The surface to be covered is made mostly of loops. It includes a patch of hydrophobic and aromatic side chains, some polar residues around it, and a very acidic C-terminal tail. It belongs to our target, the large ribosomal subunit protein eL22 from Bilateria.

Here is the target sequence: MAPVKKLVAKGGKKKKQVLKFTLDCTHPVEDRIMDEANSEQFLQERIKVNGKARNLGGGAVTIERSKSKITVTSEVPFSKRYLKYLTKKYLKKNNLHDWLRVVANSKESYELRYFQINQDEEEEEDED

We began with this helical minibinder of 83 residues: SELEEVEQLSEEEFEEYLRFKEAVENEQYEKMSIKGLKVFIKIAKRMLKKLKPVSQEYKMYFFRKRMLRHQLRISKEEEAANQ

Predicted starting complex, target first:
């Protein structure tokens, strides 16, 4: 039976920082005007790491979709504003920029919100 | 196509369609009667059921319907206030 080796703690104090930002697409996806898989693909194609696009830094950046939210996780410098910038580019490409705003709803997240003139449209008055 | 849905309108609804077609195309919803707004909302609902999600046409009808419903709400409030 081989003894379990104990590793001595080293004086290295560097922490790997993992940056995690979320884009909440719930409303436009539920309304069927936006496809989250298409949005994920757009981000994969456009995020640049070390000047290279489409490869997400060989895995240094990951993109996940869950329940109409897109989460970007990065082991390299990646700003929340860069996510907003790319999201605005996506909205323009898909002709949604006149209708949707990218709004910060926490320090690490954005959501897509309709402009205020359209906010009260959850009612189903079309049934008459 | 929208023409298929227009063919299914009653004669009264078709007259409202013709009357306000240009206003809808120019996004001048405030010029429309309550009956006209309801006709174009009906058309938009039918188009949304048959169009592919996320398509440009789907998006156009989706937001048009929202604007028409917004104006309908305003116009009904104005009518009630004038009673």
């Amino acid at each position: 039976m081989a003894p379990v080796k104990k590793l001595v703690a080293k004086g290295g104090k560097k922490k790997k920082q993992v940056l995690k930002f979320t884009l909440d697409c719930t409303h436009p996806v539920e309304d069927r005007i936006m496809d989250e898989a298409n949005s994920e693909q757009f981000l994969q194609e456009r995020i640049k790491v070390n000047g290279k696009a489409r490869n997400l830094g060989g895995g240094a950046v990951t993109i996940e979709r869950s329940k109409s939210k897109i989460t970007v996780t990065s082991e390299v410098p990646f700003s929340k504003r860069y996510l907003k910038y790319l999201t605005k580019k996506y909205l323009k490409k898909n002709n949604l920029h006149d209708w949707l705003r990218v709004v910060a709803n926490s320090k690490e997240s954005y959501e897509l919100r309709y402009f205020q003139i359209n906010q009260d449209e959850e009612e189903e008055e079309d049934e008459d | 196509s929208e023409l298929e849905e227009v063919e299914q309108l009653s004669e009264e609804e078709f007259e409202e369609y013709l009357r306000f077609k240009e206003a809808v195309e120019n996004e001048q919803y405030e010029k429309m009667s309550i009956k006209g707004l309801k006709v174009f909302i009906k058309i938009a609902k039918r188009m949304l059921k048959k169009l592919k999600p996320v398509s440009q046409e789907y998006k156009m009808y989706f937001f048009r319907k929202r604007m028409l419903r917004h104006q309908l709400r305003i116009s009904k409030e104005e009518e009630a206030a004038n009673q």

Every structure and binding outcome here was predicted by a model, and none was measured. A script chose the mutations, always applying them to the best design so far, which I'll call the template. Mutated residues are always the binder's, and the partners they touch are the target's.

## Variant 1

The first mutations were K45R/Y58F/R69K. Binder K45, on helix 3, rested against target D126, and R69, on helix 4, formed a salt bridge with it. Y58, also on helix 4, lay against R32 and I33 and hydrogen-bonded to the backbone of D31.

By the model, the variant was about equally likely to bind, so the template stayed. F58 lost the hydrogen bond but kept the packing, while R45 and K69 only grazed the tail. This suggests that the hydroxyl and that salt bridge were dispensable.

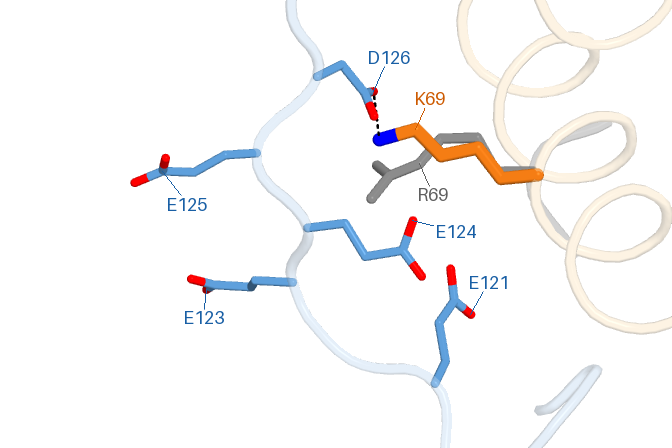
R69K is shown near target E121 and E123 to D126, with the old side chain gray, the new one orange and target residues blue. Here and below, any dashes link polar atoms that lie close in one sampled model; the text goes by what most predictions agree on, which may be fewer bonds.

## Variant 2

K65Y/M67L/R69Y changed only helix 4. K65 had brushed target D126, R69 had paired with it, and M67 had leaned on W99.

This was expected to be a much weaker binder, and the model could not place it reliably. Removing two positive charges near the acidic tail may have hurt, or branched leucine may have fitted W99 less well than flexible methionine.

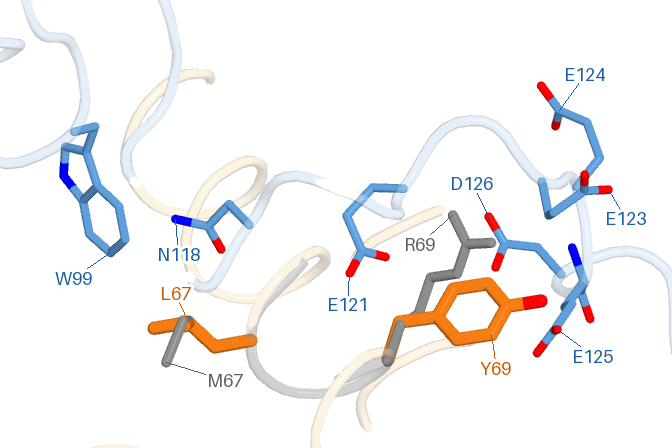
R69Y and M67L are overlaid on the template's pose, near target W99, N118 and D126.

## Variant 3

Next came K59A/R66K/R73K, again on helix 4. K59 had touched target I33 and L96 and hydrogen-bonded to the N94 backbone. R66 had bonded to the N118 backbone, and R73 had formed a salt bridge with E121.

The model made this variant less likely to bind and left its position uncertain. Alanine cannot reach as far as lysine, and lysine keeps arginine's charge without its broad hydrogen-bonding group, so either kind of change could have contributed.

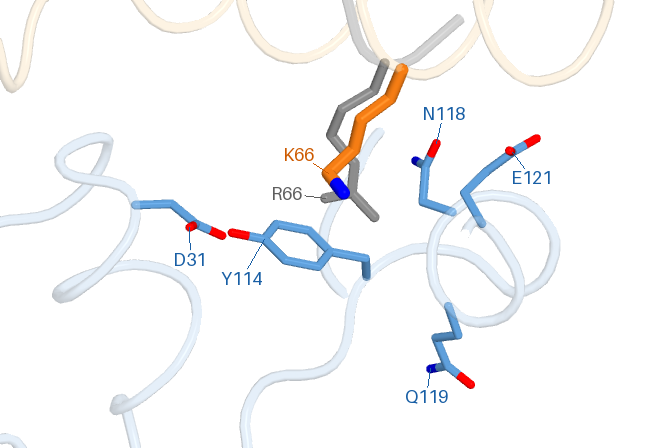
R66K appears with target D31, Y114 and N118.

## Variant 4

In K45H/F62N/R73M, two mutations fell on residues facing the tail, K45 at target D126 and R73 at E121. F62 had nestled against D31, I33 and Y114.

A much weaker binder was expected, with no dependable bound structure. Small, polar asparagine would probably cover I33 and Y114 poorly, though the loss of positive charge could also be responsible.

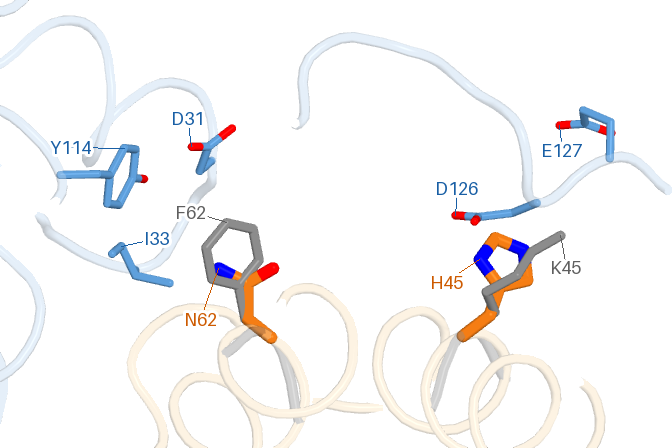
F62N and K45H are overlaid on the template's pose, near target I33, Y114 and D126.

## Variant 5

Then we had K45R/Q56D/H70N. K45 had contacted target D126, while on helix 4, Q56 had hydrogen-bonded to N95 and H70 had rested on I117.

Predicted binding was essentially unchanged, and the template was retained. R45 skimmed the tail, D56 skimmed N95, and N70 just reached N118. The original contacts apparently mattered little in this template.

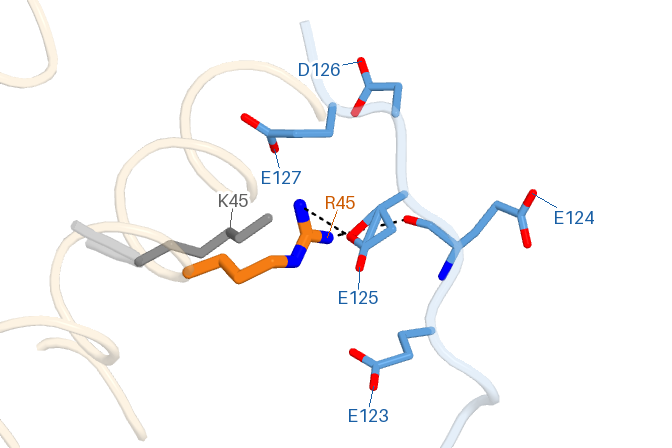
K45R is drawn beside target E123 to E127.

## Variant 6

Q56H/F62S/R66I replaced two hydrogen-bonding residues, Q56 at target N95 and R66 at the N118 backbone, along with the F62 ring against D31, I33 and Y114.

By the model, it was far less likely to bind, and no trustworthy arrangement emerged. As in variant 4, losing the ring is a plausible cause, but isoleucine's side chain also cannot supply arginine's hydrogen bonds.

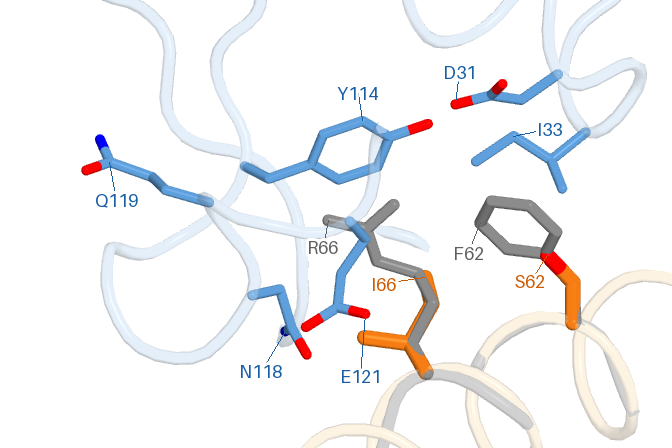
R66I and F62S are overlaid on the template's pose, near target I33, Y114 and N118.

## Variant 7

Y58D/K59I/F63I altered three residues that all touched target I33. Y58 and K59 also bonded to the backbones of D31 and N94, respectively, and F63 reached L96, W99 and Y114.

The variant was expected to be a far weaker binder, and its placement was unresolved. Aspartate might be repelled by D31, and isoleucine may not span the hydrophobic patch as phenylalanine did.

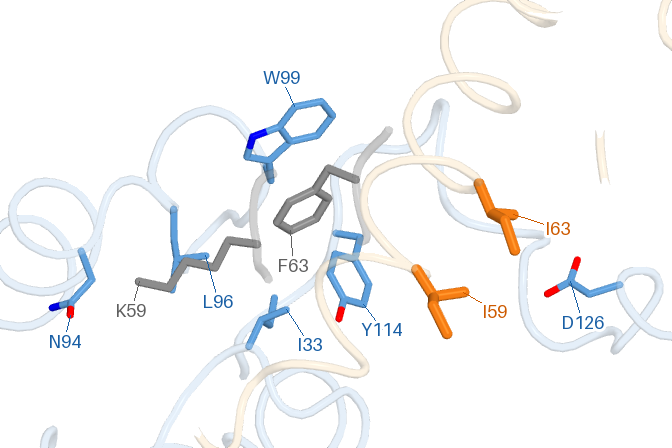
F63I and K59I are overlaid on the template's pose, near target I33, N94, L96, W99 and Y114.

## Variant 8

Now consider Q8K/R69K/R73Y. Q8, on helix 1, had no consistent partner on the target. R69 and R73 had formed salt bridges with D126 and E121, respectively.

This was expected to be a stronger binder, and it became the template with all three mutations. K69 lay against Q119 and made a backbone-to-backbone hydrogen bond with D120, while Y73 spread across N118, Q119 and D120. Nearby, binder R66 gained contact with I117 and a bond to the F115 backbone, and H70 gained one to the N118 backbone.

A close fit along the start of the tail, perhaps helped by tyrosine's broad ring, seems to have outweighed two salt bridges. We cannot credit any one mutation.

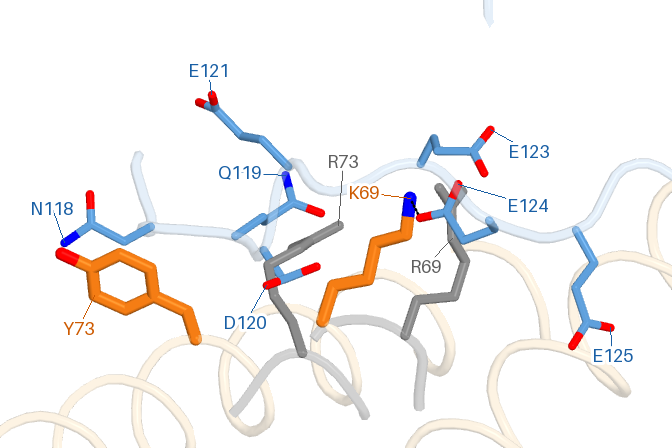
R69K and R73Y are shown with target N118, Q119, D120 and E121.

## Variant 9

On that template came K45R/K52E/Y58F. K45 had grazed target E124 and D126, loop residue K52 had no regular partner, and Y58 still touched R32 and I33 and bonded to D31.

The model found it about as likely to bind, so nothing was carried forward. R45 gained packing with E124 and a salt bridge with E127, and F58 kept its ring contacts. Again the hydroxyl seemed optional, and a bridge to the presumably mobile end of the tail may be worth little.

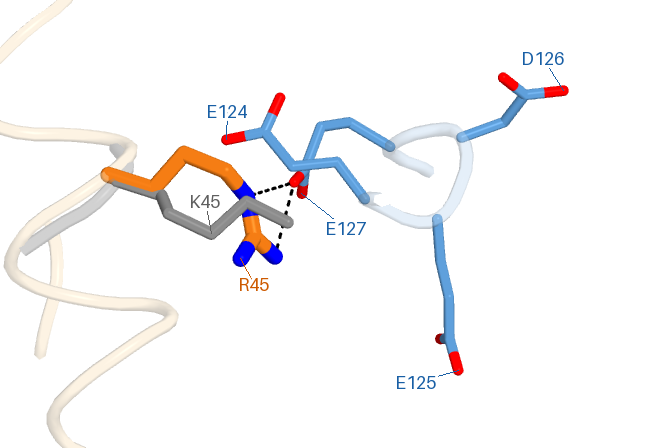
K45R appears alongside target E124 to E127.

## Variant 10

K45L/R66M/L72A followed. K45 had lightly touched the tail, R66 had lain against target Y114 and I117 while bonding to the F115 backbone, and L72, on helix 4, had contacted D120.

The prediction was a much weaker binder with no reliable docking. Methionine cannot donate arginine's hydrogen bond, which may explain part of this, although two positive charges and leucine's bulk disappeared together.

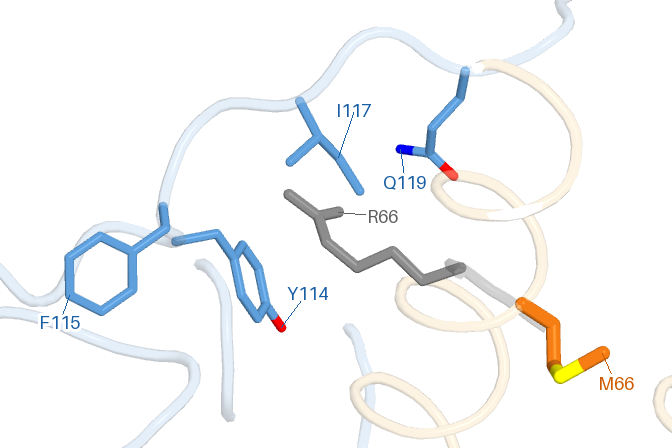
R66M is overlaid on the template's pose, near target Y114, F115 and I117.

## Variant 11

With R46K/F63S/M67D, the contacts in question were R46, on helix 3, with target E127; F63 with I33, L96, W99 and Y114; and M67 with W99.

Binding became far less likely by the model, which could not settle on a complex. Serine and aspartate both favor water, so they probably made poor partners for the hydrophobic surface around W99.

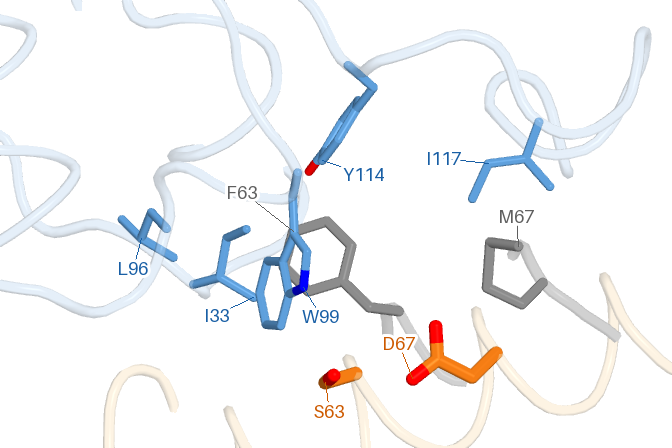
F63S and M67D are drawn with target I33, L96, W99 and Y114.

## Variant 12

K45R/V54G/H70N took us into the loop before helix 4. There V54 touched target I33 and M34, and its backbone bonded to that of R32. K45 grazed the tail, and H70 contacted I117 and the N118 backbone.

This was expected to be a far weaker binder, and its contacts could not be assigned. Suspicion falls on glycine, which removes packing and loosens the backbone. Variant 5 had tolerated the other two mutations, but that was before H70 acquired its hydrogen bond.

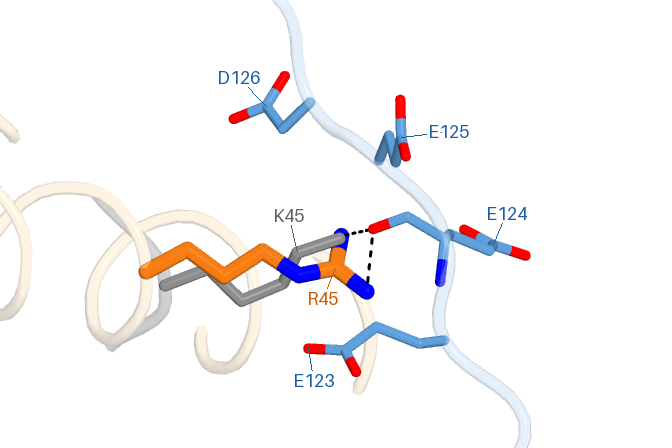
K45R is shown near target E123 to D126.

## Variant 13

V54G/K69Y/H70K changed both ends of the interface. V54 had met target R32, I33 and M34, K69 had met Q119 and D120, and H70 had met I117 and N118.

By the model it was much less likely to bind, with no clear bound position. Glycine was again a suspect, though the other mutations could have disturbed the fit along the tail.

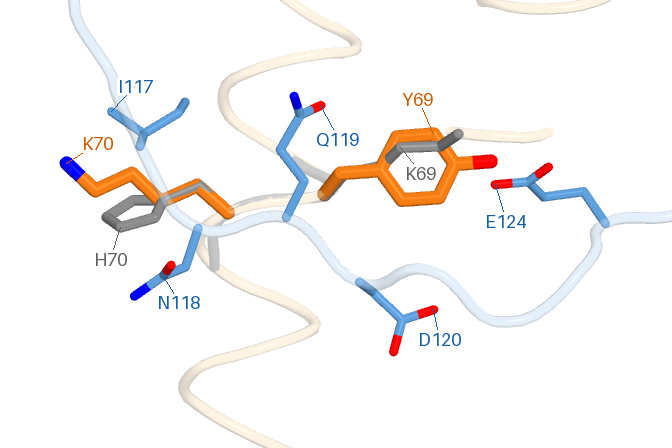
K69Y and H70K are overlaid on the template's pose, near target I117 to D120.

## Variant 14

Next was R46V/Y58R/K59H. R46 had touched target E127, while Y58 and K59 both lay against I33 and bonded to the target's backbone.

A much weaker binder was expected, and the model could not orient it confidently. Position 58 had tolerated phenylalanine, whereas variants with aspartate or arginine fared badly, suggesting a need for the ring. Both of those also changed K59, however.

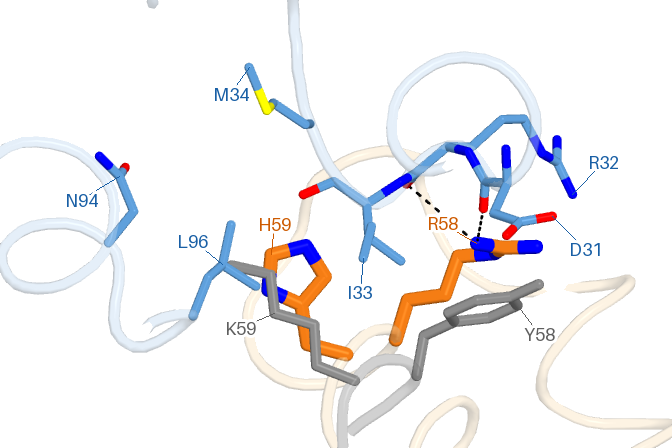
Y58R and K59H appear with target D31, R32, I33, N94 and L96.

## Variant 15

F63M/R66Y/L72R replaced F63 on the target's hydrophobic patch, R66 beside Y114, F115 and I117, and L72 against D120.

The model judged it far less likely to bind and gave no dependable geometry. Methionine is hydrophobic but lacks a flat ring, and tyrosine lacks arginine's charge and flexibility. Either difference, or the change at 72, might have mattered.

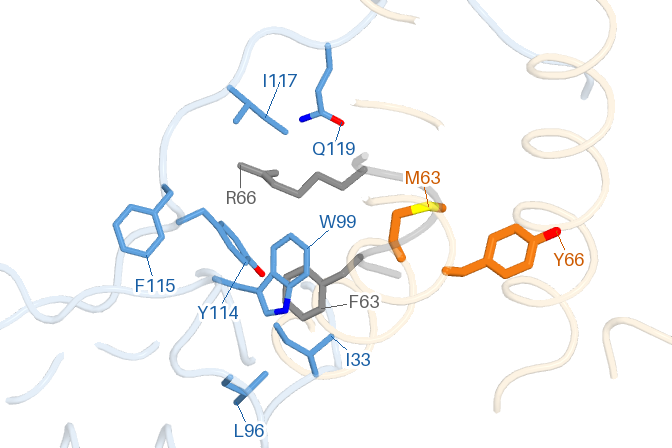
F63M and R66Y are overlaid on the template's pose, near target I33, W99, Y114 and F115.

## Variant 16

S1G/F14K/K35F changed the binder's N terminus, helix 2 and helix 3, respectively. None of the original residues had lasting contact with the target.

This was expected to be a much stronger binder, and all three mutations entered the template. The new residues made no lasting contact either, so the interface does not explain the gain. An effect on the binder's own fold is possible.

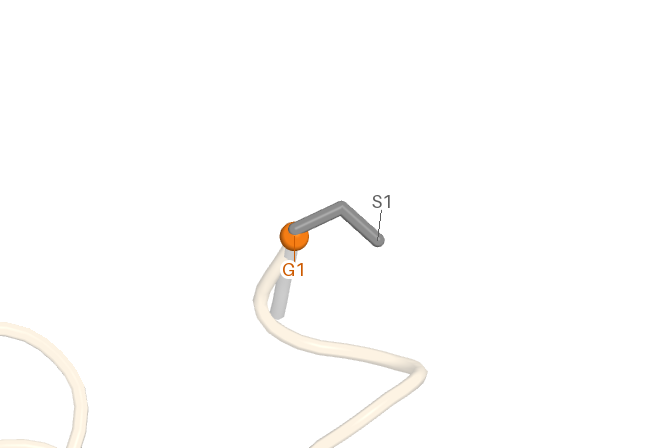
S1G is shown with no target residue close enough to draw.

## Variant 17

That template received K42N/V54A/Y73H. K42, on helix 3, had no regular target partner. V54 met R32, I33 and M34, and Y73 covered N118 to D120.

By the model, the variant was less likely to bind. N42 remained unengaged, and A54 kept the backbone bond and M34 contact but lost I33. H73 had no stable contact, K69 let go of Q119 and D120, and R66 lost its bond to F115. Smaller side chains seem to have loosened both ends of the interface.

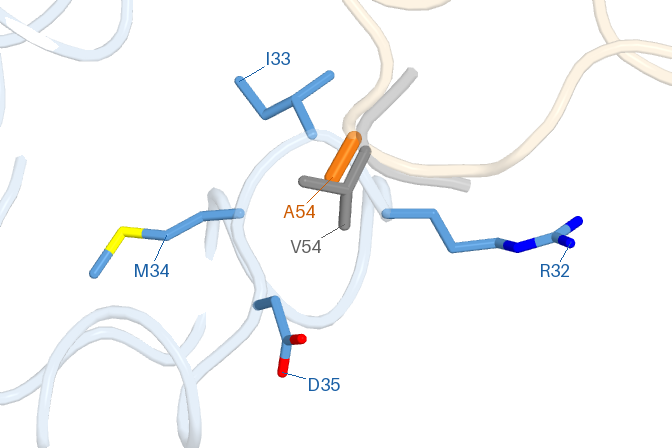
V54A is drawn beside target R32 to D35.

## Variant 18

F35K/V54I/H70N restored lysine at a position without steady target contact. It also changed V54, against R32 to M34, and H70, against I117 and N118.

A weaker binder was expected, so the template stood. I54 kept the backbone bond and I33 but traded M34 for D35. N70 kept histidine's contacts and added a hydrogen bond to N118, yet binder K69 and L72 lost their hold on the Q119 and D120 stretch. Those losses, or undoing part of variant 16, may account for the decline.

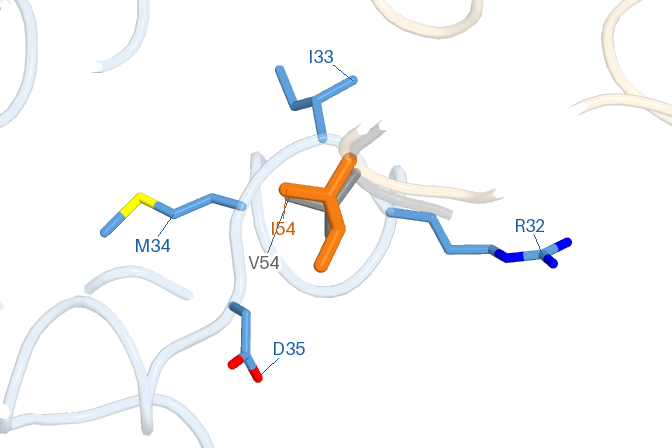
V54I is shown with target R32 to D35.

## What this target wants

The best design was variant 16, carrying S1G/Q8K/F14K/K35F/R69K/R73Y. It had a confidently modelled interface and was expected to be a far stronger binder than the starting design.

Its sequence was: GELEEVEKLSEEEKEEYLRFKEAVENEQYEKMSIFGLKVFIKIAKRMLKKLKPVSQEYKMYFFRKRMLKHQLYISKEEEAANQ

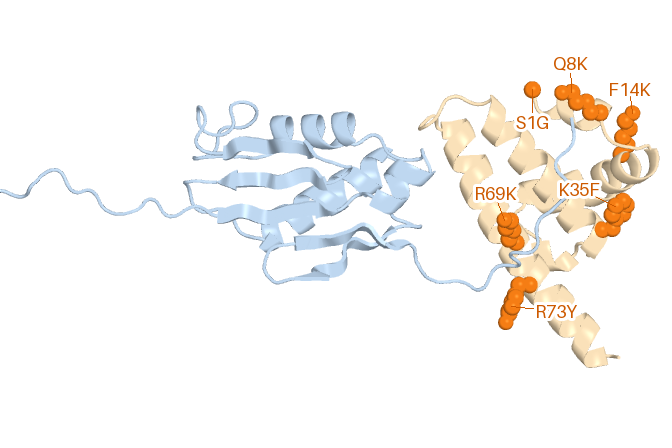
The whole final complex shows the target in pale blue, the binder in pale orange and the side chains that differ from the start as orange spheres.

The predictions favored a helix presenting aromatic F62 and F63, with flexible, hydrophobic M67, to the target patch of I33, L96, W99 and Y114. Beside these, they favored tyrosine or phenylalanine at 58, lysine at 59 reaching the N94 backbone, and valine at 54, covering I33 and M34 while pairing its backbone with R32.

Along target F115 to D120, they favored close packing and hydrogen bonds to the backbone, supplied between them by binder R66, K69, H70, L72 and Y73. Binder K76 added salt bridges with D120 and E122. Bridges farther down the tail seemed to matter little, whereas positions outside the interface mattered considerably.

The predictions argued against small or polar replacements on the hydrophobic patch, glycine at 54, replacing R66, and stripping positive charge near the tail. Because the mutations came in threes, each of these preferences remains an inference.